Nanobody edits at a helix and strand surface of bacterial acylphosphatase

A lone histidine, set on a helix beside a stretch of β-sheet, was the most distinctive residue of the site examined on bacterial acylphosphatase, a small enzyme that hydrolyzes acyl phosphates. The binder was a nanobody of 123 residues. All complexes were modeled, and the binding outcomes drawn from them were predictions rather than measurements.

Target sequence: MKAFFARVEGRVQGVGFRYSCLQKARALGLVGWVRNTPDGAVEVYAEGPEAALEELARWLHKGPLYAQVLNVEIRPMQPTATHHEFRIAY

Starting nanobody: AVQLQASGGGFVQPGGSLRLSCAASGFTSSISAIGWFRQAPGKEREFVSAILRSFSIPMYADSVKGRFTISRDNSKNTVYLQMNSLRAEDTATYYCAASRGYVTLKPEGYDYWGQGTQVTVSS

Backbone model:
């Protein structure tokens, strides 16, 4: 069980990023959340197996078809073990 | 302080391979990520690849995906960049860099820089 927090910058809001991230994370068996920020980025918190986290991180550099990802920052986190699903947060 | 030693550059024909090494020394417990940037003459330094020390999340620029592989040996504080299927546009000085905080595509997020190693891909 590991966790990370990611901040994704670029043309990433209004392109279906959060929905696509939700579907990807759920398919990987990850729990946590994804949200838009007021300054135009997308933030992701994910907990789960290291291999699933690696796959999600790789996907975050691309996003959905119409996204234009310009930067991804990824920070290791200590898992809280308080999440039971992956959800869109606000 | 942290010192980074990049090595493994050289001349190679298109389609060839090189393996770069970046060895970290000094206060290396402060480092969260090591990565590679490159700079061709007259161009801006651009991201190539990076990896976290805490778990294997490799990051790659789109221009190198499928051709370059980053790996690490934490016991030696060393990161390797295996460069396959090299092209003329890969010609550059390759710099390794280390971050105390997080892995990022931006050069400004890296606290320490090595001196670089030259890679030249030419027929």

Residues were numbered sequentially along each chain, not by an antibody scheme. Each trial was built on and compared with the template, meaning the best design up to that point. The first template was the starting nanobody, which could not be placed reliably on the target.

The first trial combined S54E in the binder's CDR2 loop with Y102E in its CDR3 loop; predicted binding diminished. Both edits added negative charge, but neither this variant nor the template had a dependable pose, so no contact could account for the decline. Neither edit was kept.

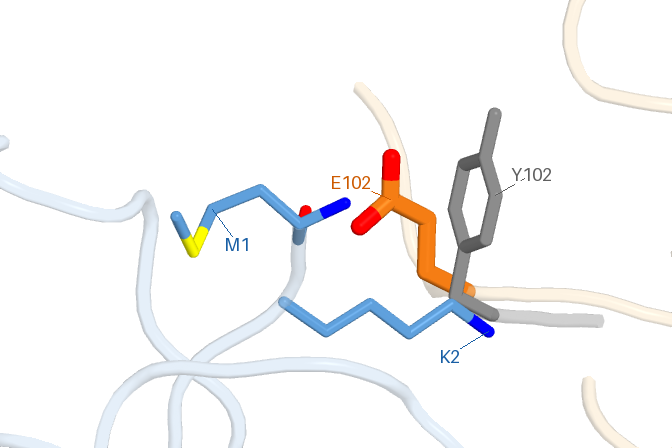
Y102E near target Met1 and Lys2, with the old binder laid onto the new pose, the old side chain in gray, the new one in orange and target residues in blue. The close-ups each come from a single predicted structure, whose polar contacts are dashed; only those that persist from model to model count as bonds in the text.

The edit in trial 2 was K106Y in CDR3, and the prediction was that it destabilized binding. A flexible, positively charged side chain became a neutral aromatic one. With the binder's placement still uncertain, the structural cause remained open, and the template retained Lys106.

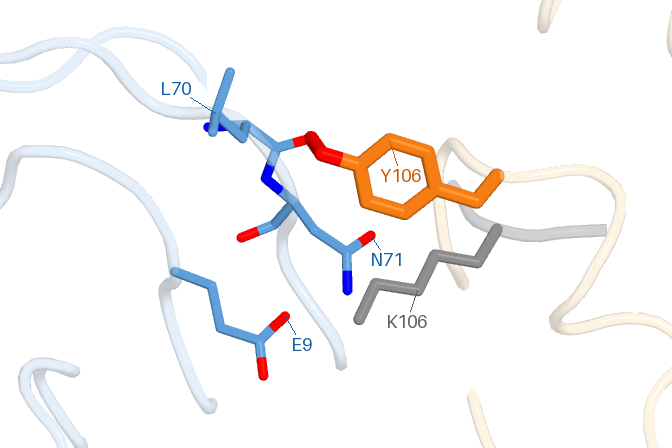
K106Y beside target Glu9, Leu70 and Asn71.

Introducing V103L into CDR3 in trial 3 was predicted to raise binding greatly. The nanobody now adopted a well-defined pose, in which the backbone of Leu103 hydrogen-bonded to the backbone of target Ile74. That bond did not involve the side chain, so leucine may have helped indirectly, by letting the loop settle against the target strand. V103L was carried forward.

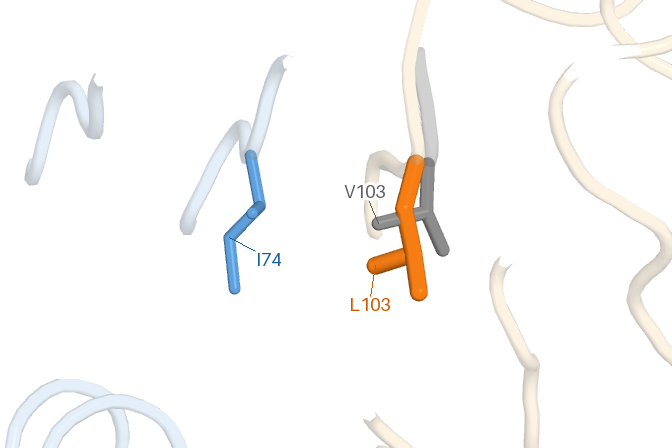
V103L next to target Ile74.

Trial 4 made the CDR2 edit S56T; predicted binding was essentially preserved. Serine and threonine each formed a backbone hydrogen bond with target Glu50 on the helix, and the added methyl group appeared to contribute little. The template kept Ser56.

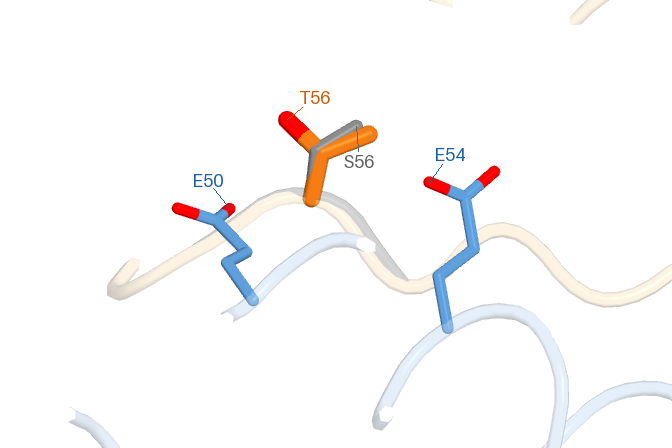
S56T with target Glu50 and Glu54.

Trial 5 paired M59I in CDR2 with K106W in CDR3, a change computed to be strongly destabilizing for binding. In the template, Met59 rested against target Ala57 and His61, while Lys106 formed a salt bridge with target Glu9 and lay against Asn71. The variant had no reliable pose. Tryptophan could not supply the charge pair, and β-branched isoleucine may have lacked methionine's reach, although the two effects were not separated. Both edits were discarded.

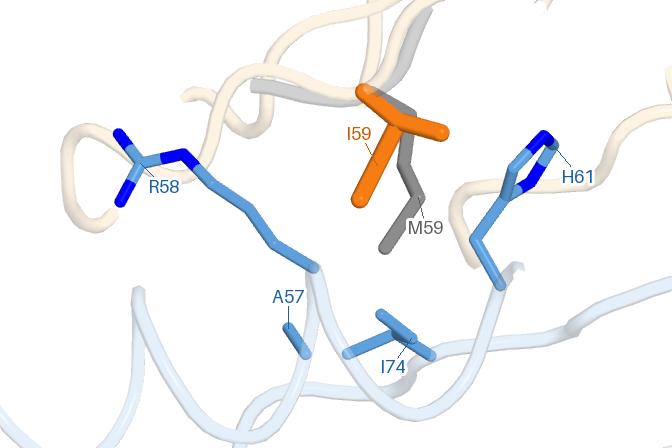
M59I among target Ala57, Arg58, His61 and Ile74.

Introducing Y102A and T104Q into CDR3 in trial 6 was predicted to lower binding sharply. Binder Tyr102 had lain across target Glu73 and Arg75, whereas alanine reached only Arg75. Binder Thr104 had hydrogen-bonded to target Asn71, and the longer glutamine gave up that bond to lean on Glu73. Either loss could have loosened the loop's hold on the strand, and the template stood.

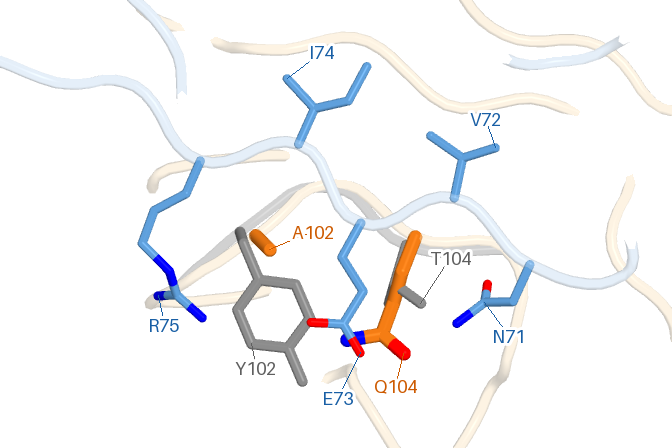
Y102A and T104Q along the target stretch from Asn71 to Arg75.

Trial 7 combined L52F in CDR2 with L105I in CDR3; modeled binding was greatly diminished. Binder Leu52 had touched target Pro76, and binder Leu105 had contacted target His61 and Asn71, with a backbone hydrogen bond to the latter. The variant could no longer be positioned with confidence. A bulkier ring at 52 or a branch nearer the backbone at 105 may have spoiled the fit, even though both positions stayed hydrophobic. Neither edit was retained.

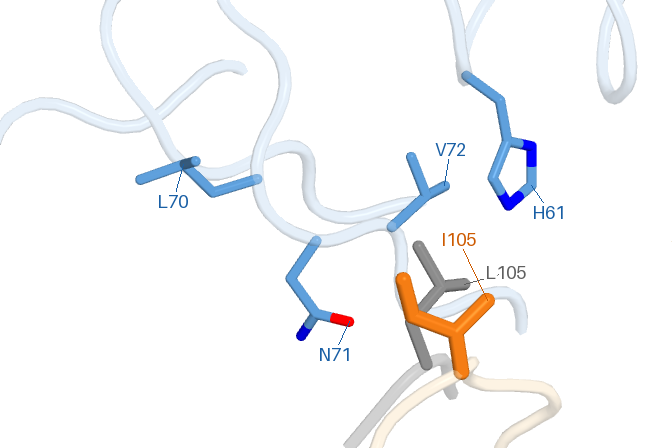
L105I near target His61, Leu70, Asn71 and Val72.

The edits in trial 8 were P58S in CDR2 and G101L in CDR3, and the prediction was that they stabilized binding. Binder Pro58 had rested on target Glu54, but serine made no persistent contact. Binder Leu101, like the glycine before it, only grazed target Arg75 and Pro76. The added contact lay elsewhere, as binder Met59 now also reached target Ile74. Removing the neighboring proline may have allowed that adjustment, but neither edit could be credited alone. Both entered the template.

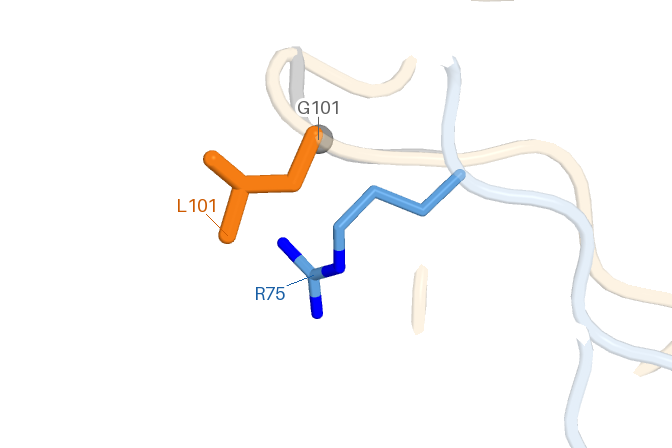
G101L beside target Arg75.

Introducing L105V and K106F in trial 9 was predicted to lower binding substantially. The shorter Val105 kept the backbone hydrogen bond to target Asn71 but no longer reached His61. Binder Phe106 still lay against target Asn71 but could not form the salt bridge with Glu9. Binder Met59 also lost contact with target Ala57 and Ile74, suggesting that the disturbance had spread from CDR3 to CDR2. The template was unchanged.

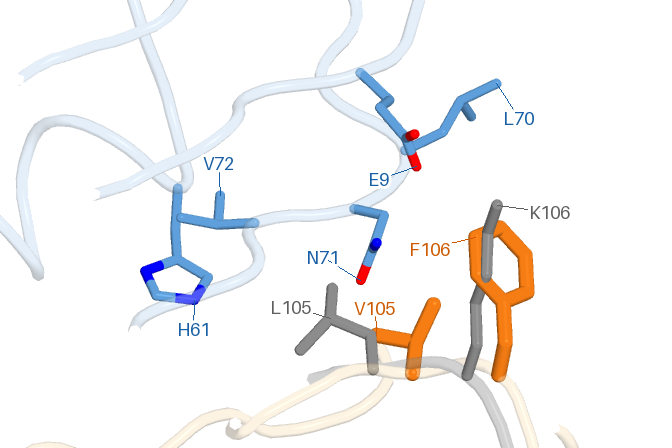
L105V and K106F with target Glu9, His61 and Leu70 through Val72.

Trial 10 joined L103Y with T104H; predicted binding fell steeply. In the template, these adjacent residues held the target strand through hydrogen bonds to Ile74 and Asn71, respectively. The variant yielded no trustworthy pose, perhaps because the rings were hard to accommodate where the chains ran so close together. Both edits were dropped.

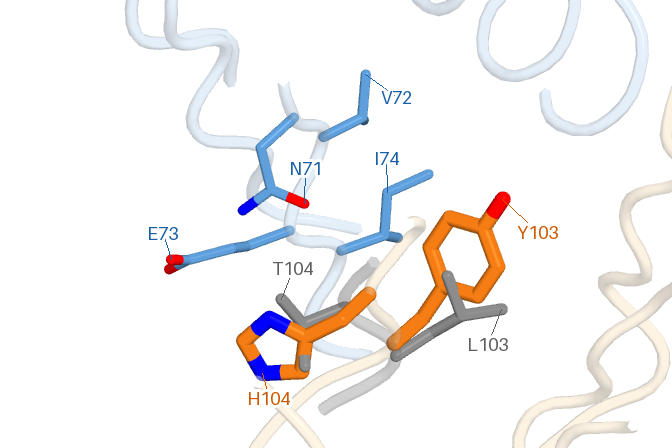
L103Y and T104H opposite target Asn71 through Ile74.

Trial 11 carried M59V and Y102D, which together were computed to be strongly destabilizing for binding. Binder Val59 retained contact with target His61 but lost Ala57 and Ile74. Binder Asp102 gained a salt bridge with target Arg75, yet also sat close to the negatively charged Glu73. The new charge pair was apparently outweighed by that repulsion, the reduced packing, or both. The template kept Met59 and Tyr102.

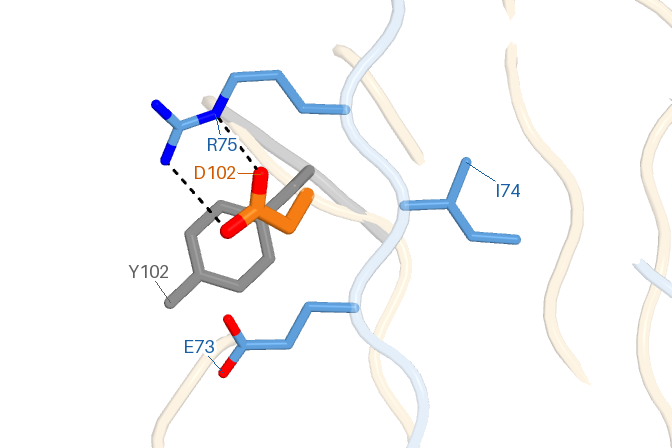
Y102D near target Glu73, Ile74 and Arg75.

Introducing S54Y and T104H in trial 12 was predicted to lower binding greatly. Binder Tyr54 preserved serine's backbone hydrogen bond to target Lys2. Binder His104 bonded to target Asn71, as threonine had, and additionally to Glu73. Binder Phe55, Ser56 and Leu105 gained packing against target Ala3, Glu50 and Val72, respectively, but the salt bridge from Lys106 to target Glu9 disappeared. That loss may have outweighed the gains, although the contacts did not fully explain so large a decline. The variant was set aside.

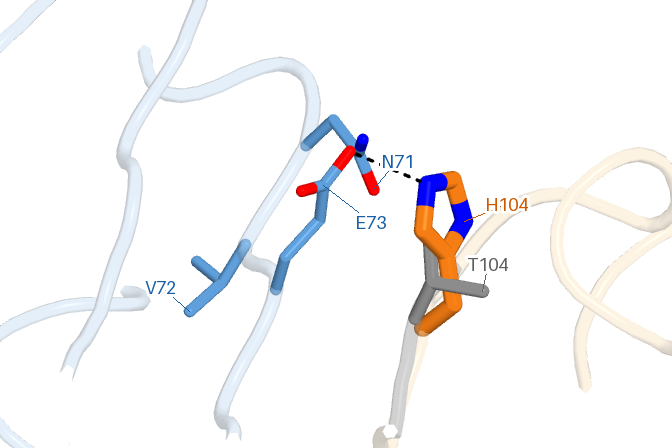
T104H beside target Asn71, Val72 and Glu73.

Trial 13 combined F55E in CDR2 with Y102F in CDR3; modeled binding diminished. Binder Phe55 had touched target Lys2, Phe4 and Glu50, whereas glutamate kept only Lys2, and binder Ile57 lost contact with target Ala57. Binder Phe102 still covered target Glu73 and Arg75. An acid was plausibly ill suited to a position beside the target's Phe4 and Glu50, but a cost from removing the tyrosine hydroxyl could not be excluded. Neither edit was kept.

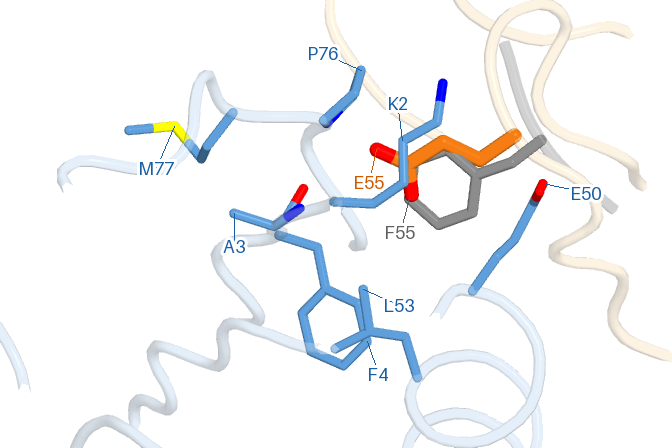
F55E among target residues including Lys2, Phe4, Glu50 and Pro76.

The edit in trial 14 was L101F, and its predicted effect on binding was neutral. Like leucine, phenylalanine made only glancing contact with target Arg75 and Pro76, so the ring seemed to find no additional surface to cover. The template retained Leu101.

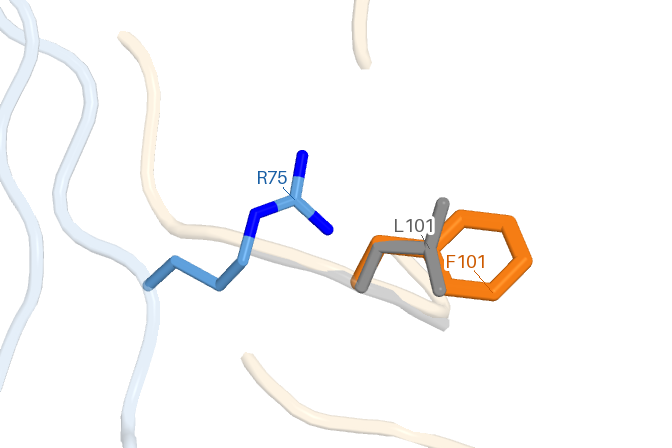
L101F next to target Arg75.

Introducing L101W in trial 15 was predicted to leave binding about the same. The still larger indole also merely brushed target Arg75 and Pro76, consistent with a position at the rim of the interface where size mattered little. The edit was not adopted.

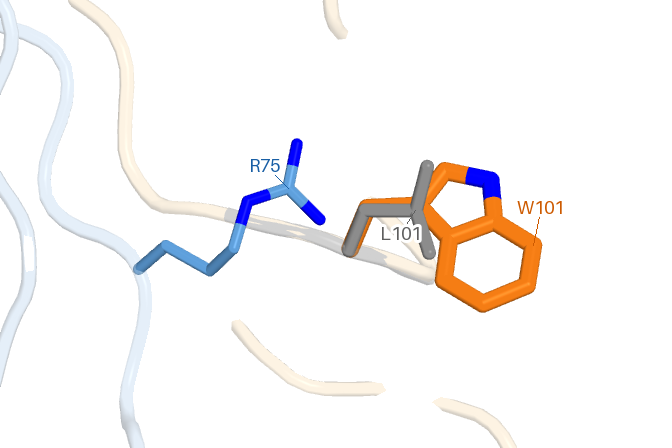
L101W next to target Arg75.

Trial 16 paired Y102N with T104Y; predicted binding was severely diminished. The edits removed the binder ring that had covered target Glu73 and Arg75 and put a bulky ring in place of the threonine bonded to target Asn71. No dependable pose remained. An aromatic residue at 104 apparently could not stand in for one at 102, and the template was left as it was.

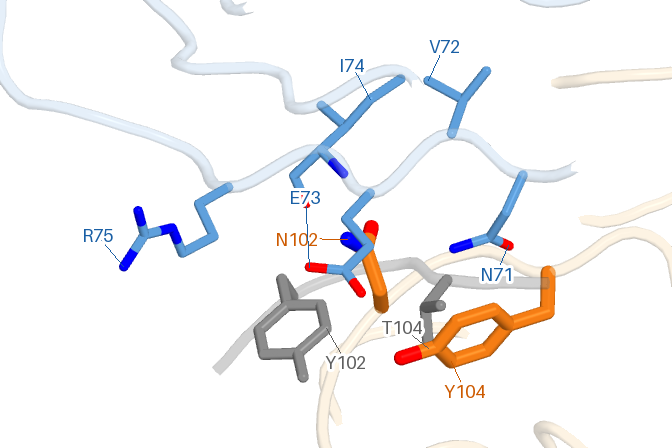
Y102N and T104Y along target Asn71 through Arg75.

The edits in trial 17 were F55L and L101E, a pair computed to be stabilizing for binding. Binder Leu55 kept contact with target Lys2 and Glu50 and exchanged Phe4 for Pro76. Binder Leu52 and Ser56 gained packing against target Ile74 and Glu50, respectively, while Ser54 lost its backbone hydrogen bond to target Lys2. Binder Glu101, like leucine, scarcely met target Arg75 and Pro76. The smaller residue at 55 may have let CDR2 seat more closely, and the glutamate may have been attracted to the arginine from a distance, but their shares were not resolved. Both edits were kept.

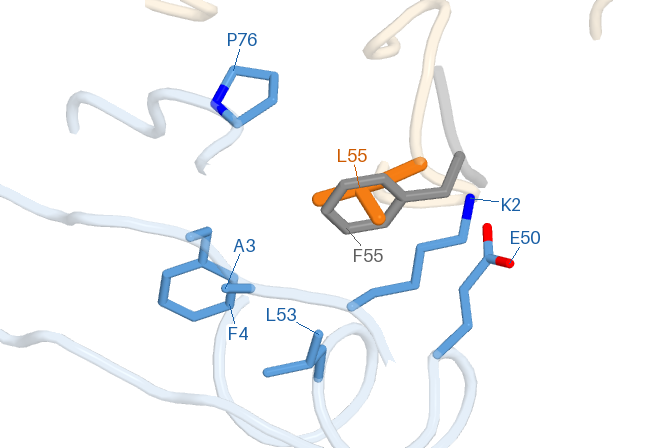
F55L among target Lys2, Ala3, Phe4, Glu50, Leu53 and Pro76.

The best design overall came from trial 17 and differed from the start by F55L, P58S, G101E and V103L. It was predicted to bind far better than the starting nanobody, through a confidently modeled interface.

Final nanobody: AVQLQASGGGFVQPGGSLRLSCAASGFTSSISAIGWFRQAPGKEREFVSAILRSLSISMYADSVKGRFTISRDNSKNTVYLQMNSLRAEDTATYYCAASREYLTLKPEGYDYWGQGTQVTVSS

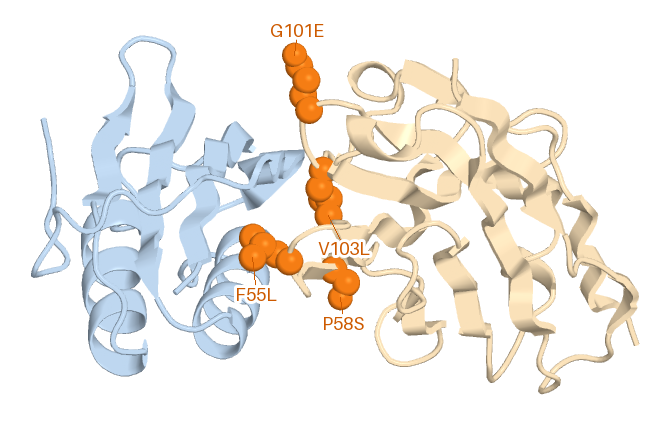
The whole final complex, with the target in pale blue, the binder in pale orange and the side chains that differ from the start as orange spheres.

Taken together, the predictions favored a binder that laid CDR3 along the target strand from Asn71 to Arg75. Leucine at binder position 103, backbone-bonded to target Ile74, gave the only improvement traced to a single edit. Around it, the preferred binder residues were a tyrosine at 102 to span target Glu73 and Arg75, a small polar threonine at 104 to bond with target Asn71, a leucine at 105 to reach target His61, and a positively charged lysine at 106 to pair with target Glu9.

In CDR2, the predictions favored mostly aliphatic side chains covering the helix and adjacent strands. Binder Leu52 met target Ile74 and Pro76, Leu55 met target Lys2, Glu50 and Pro76, and Ile57 lay against target Phe4, Leu53, Glu54 and Ala57. The binder's long, flexible Met59 bridged target Ala57, His61 and Ile74. Serine and threonine served about equally at binder position 56, facing target Glu50, and peripheral position 101 accepted varied side chains without gaining from larger rings.

The predictions disfavored variants with β-branched residues at binder positions 59 or 105, larger residues at 104, aromatic rings at 52, 103 or 106, an acid at 55, or no ring at 102. Most of these edits were tested in pairs, so their individual costs remained inferences. Added contacts were not enough in themselves, and the designs predicted to bind best kept the strand hydrogen bonds, the packing around target His61 and the salt bridge to target Glu9 together.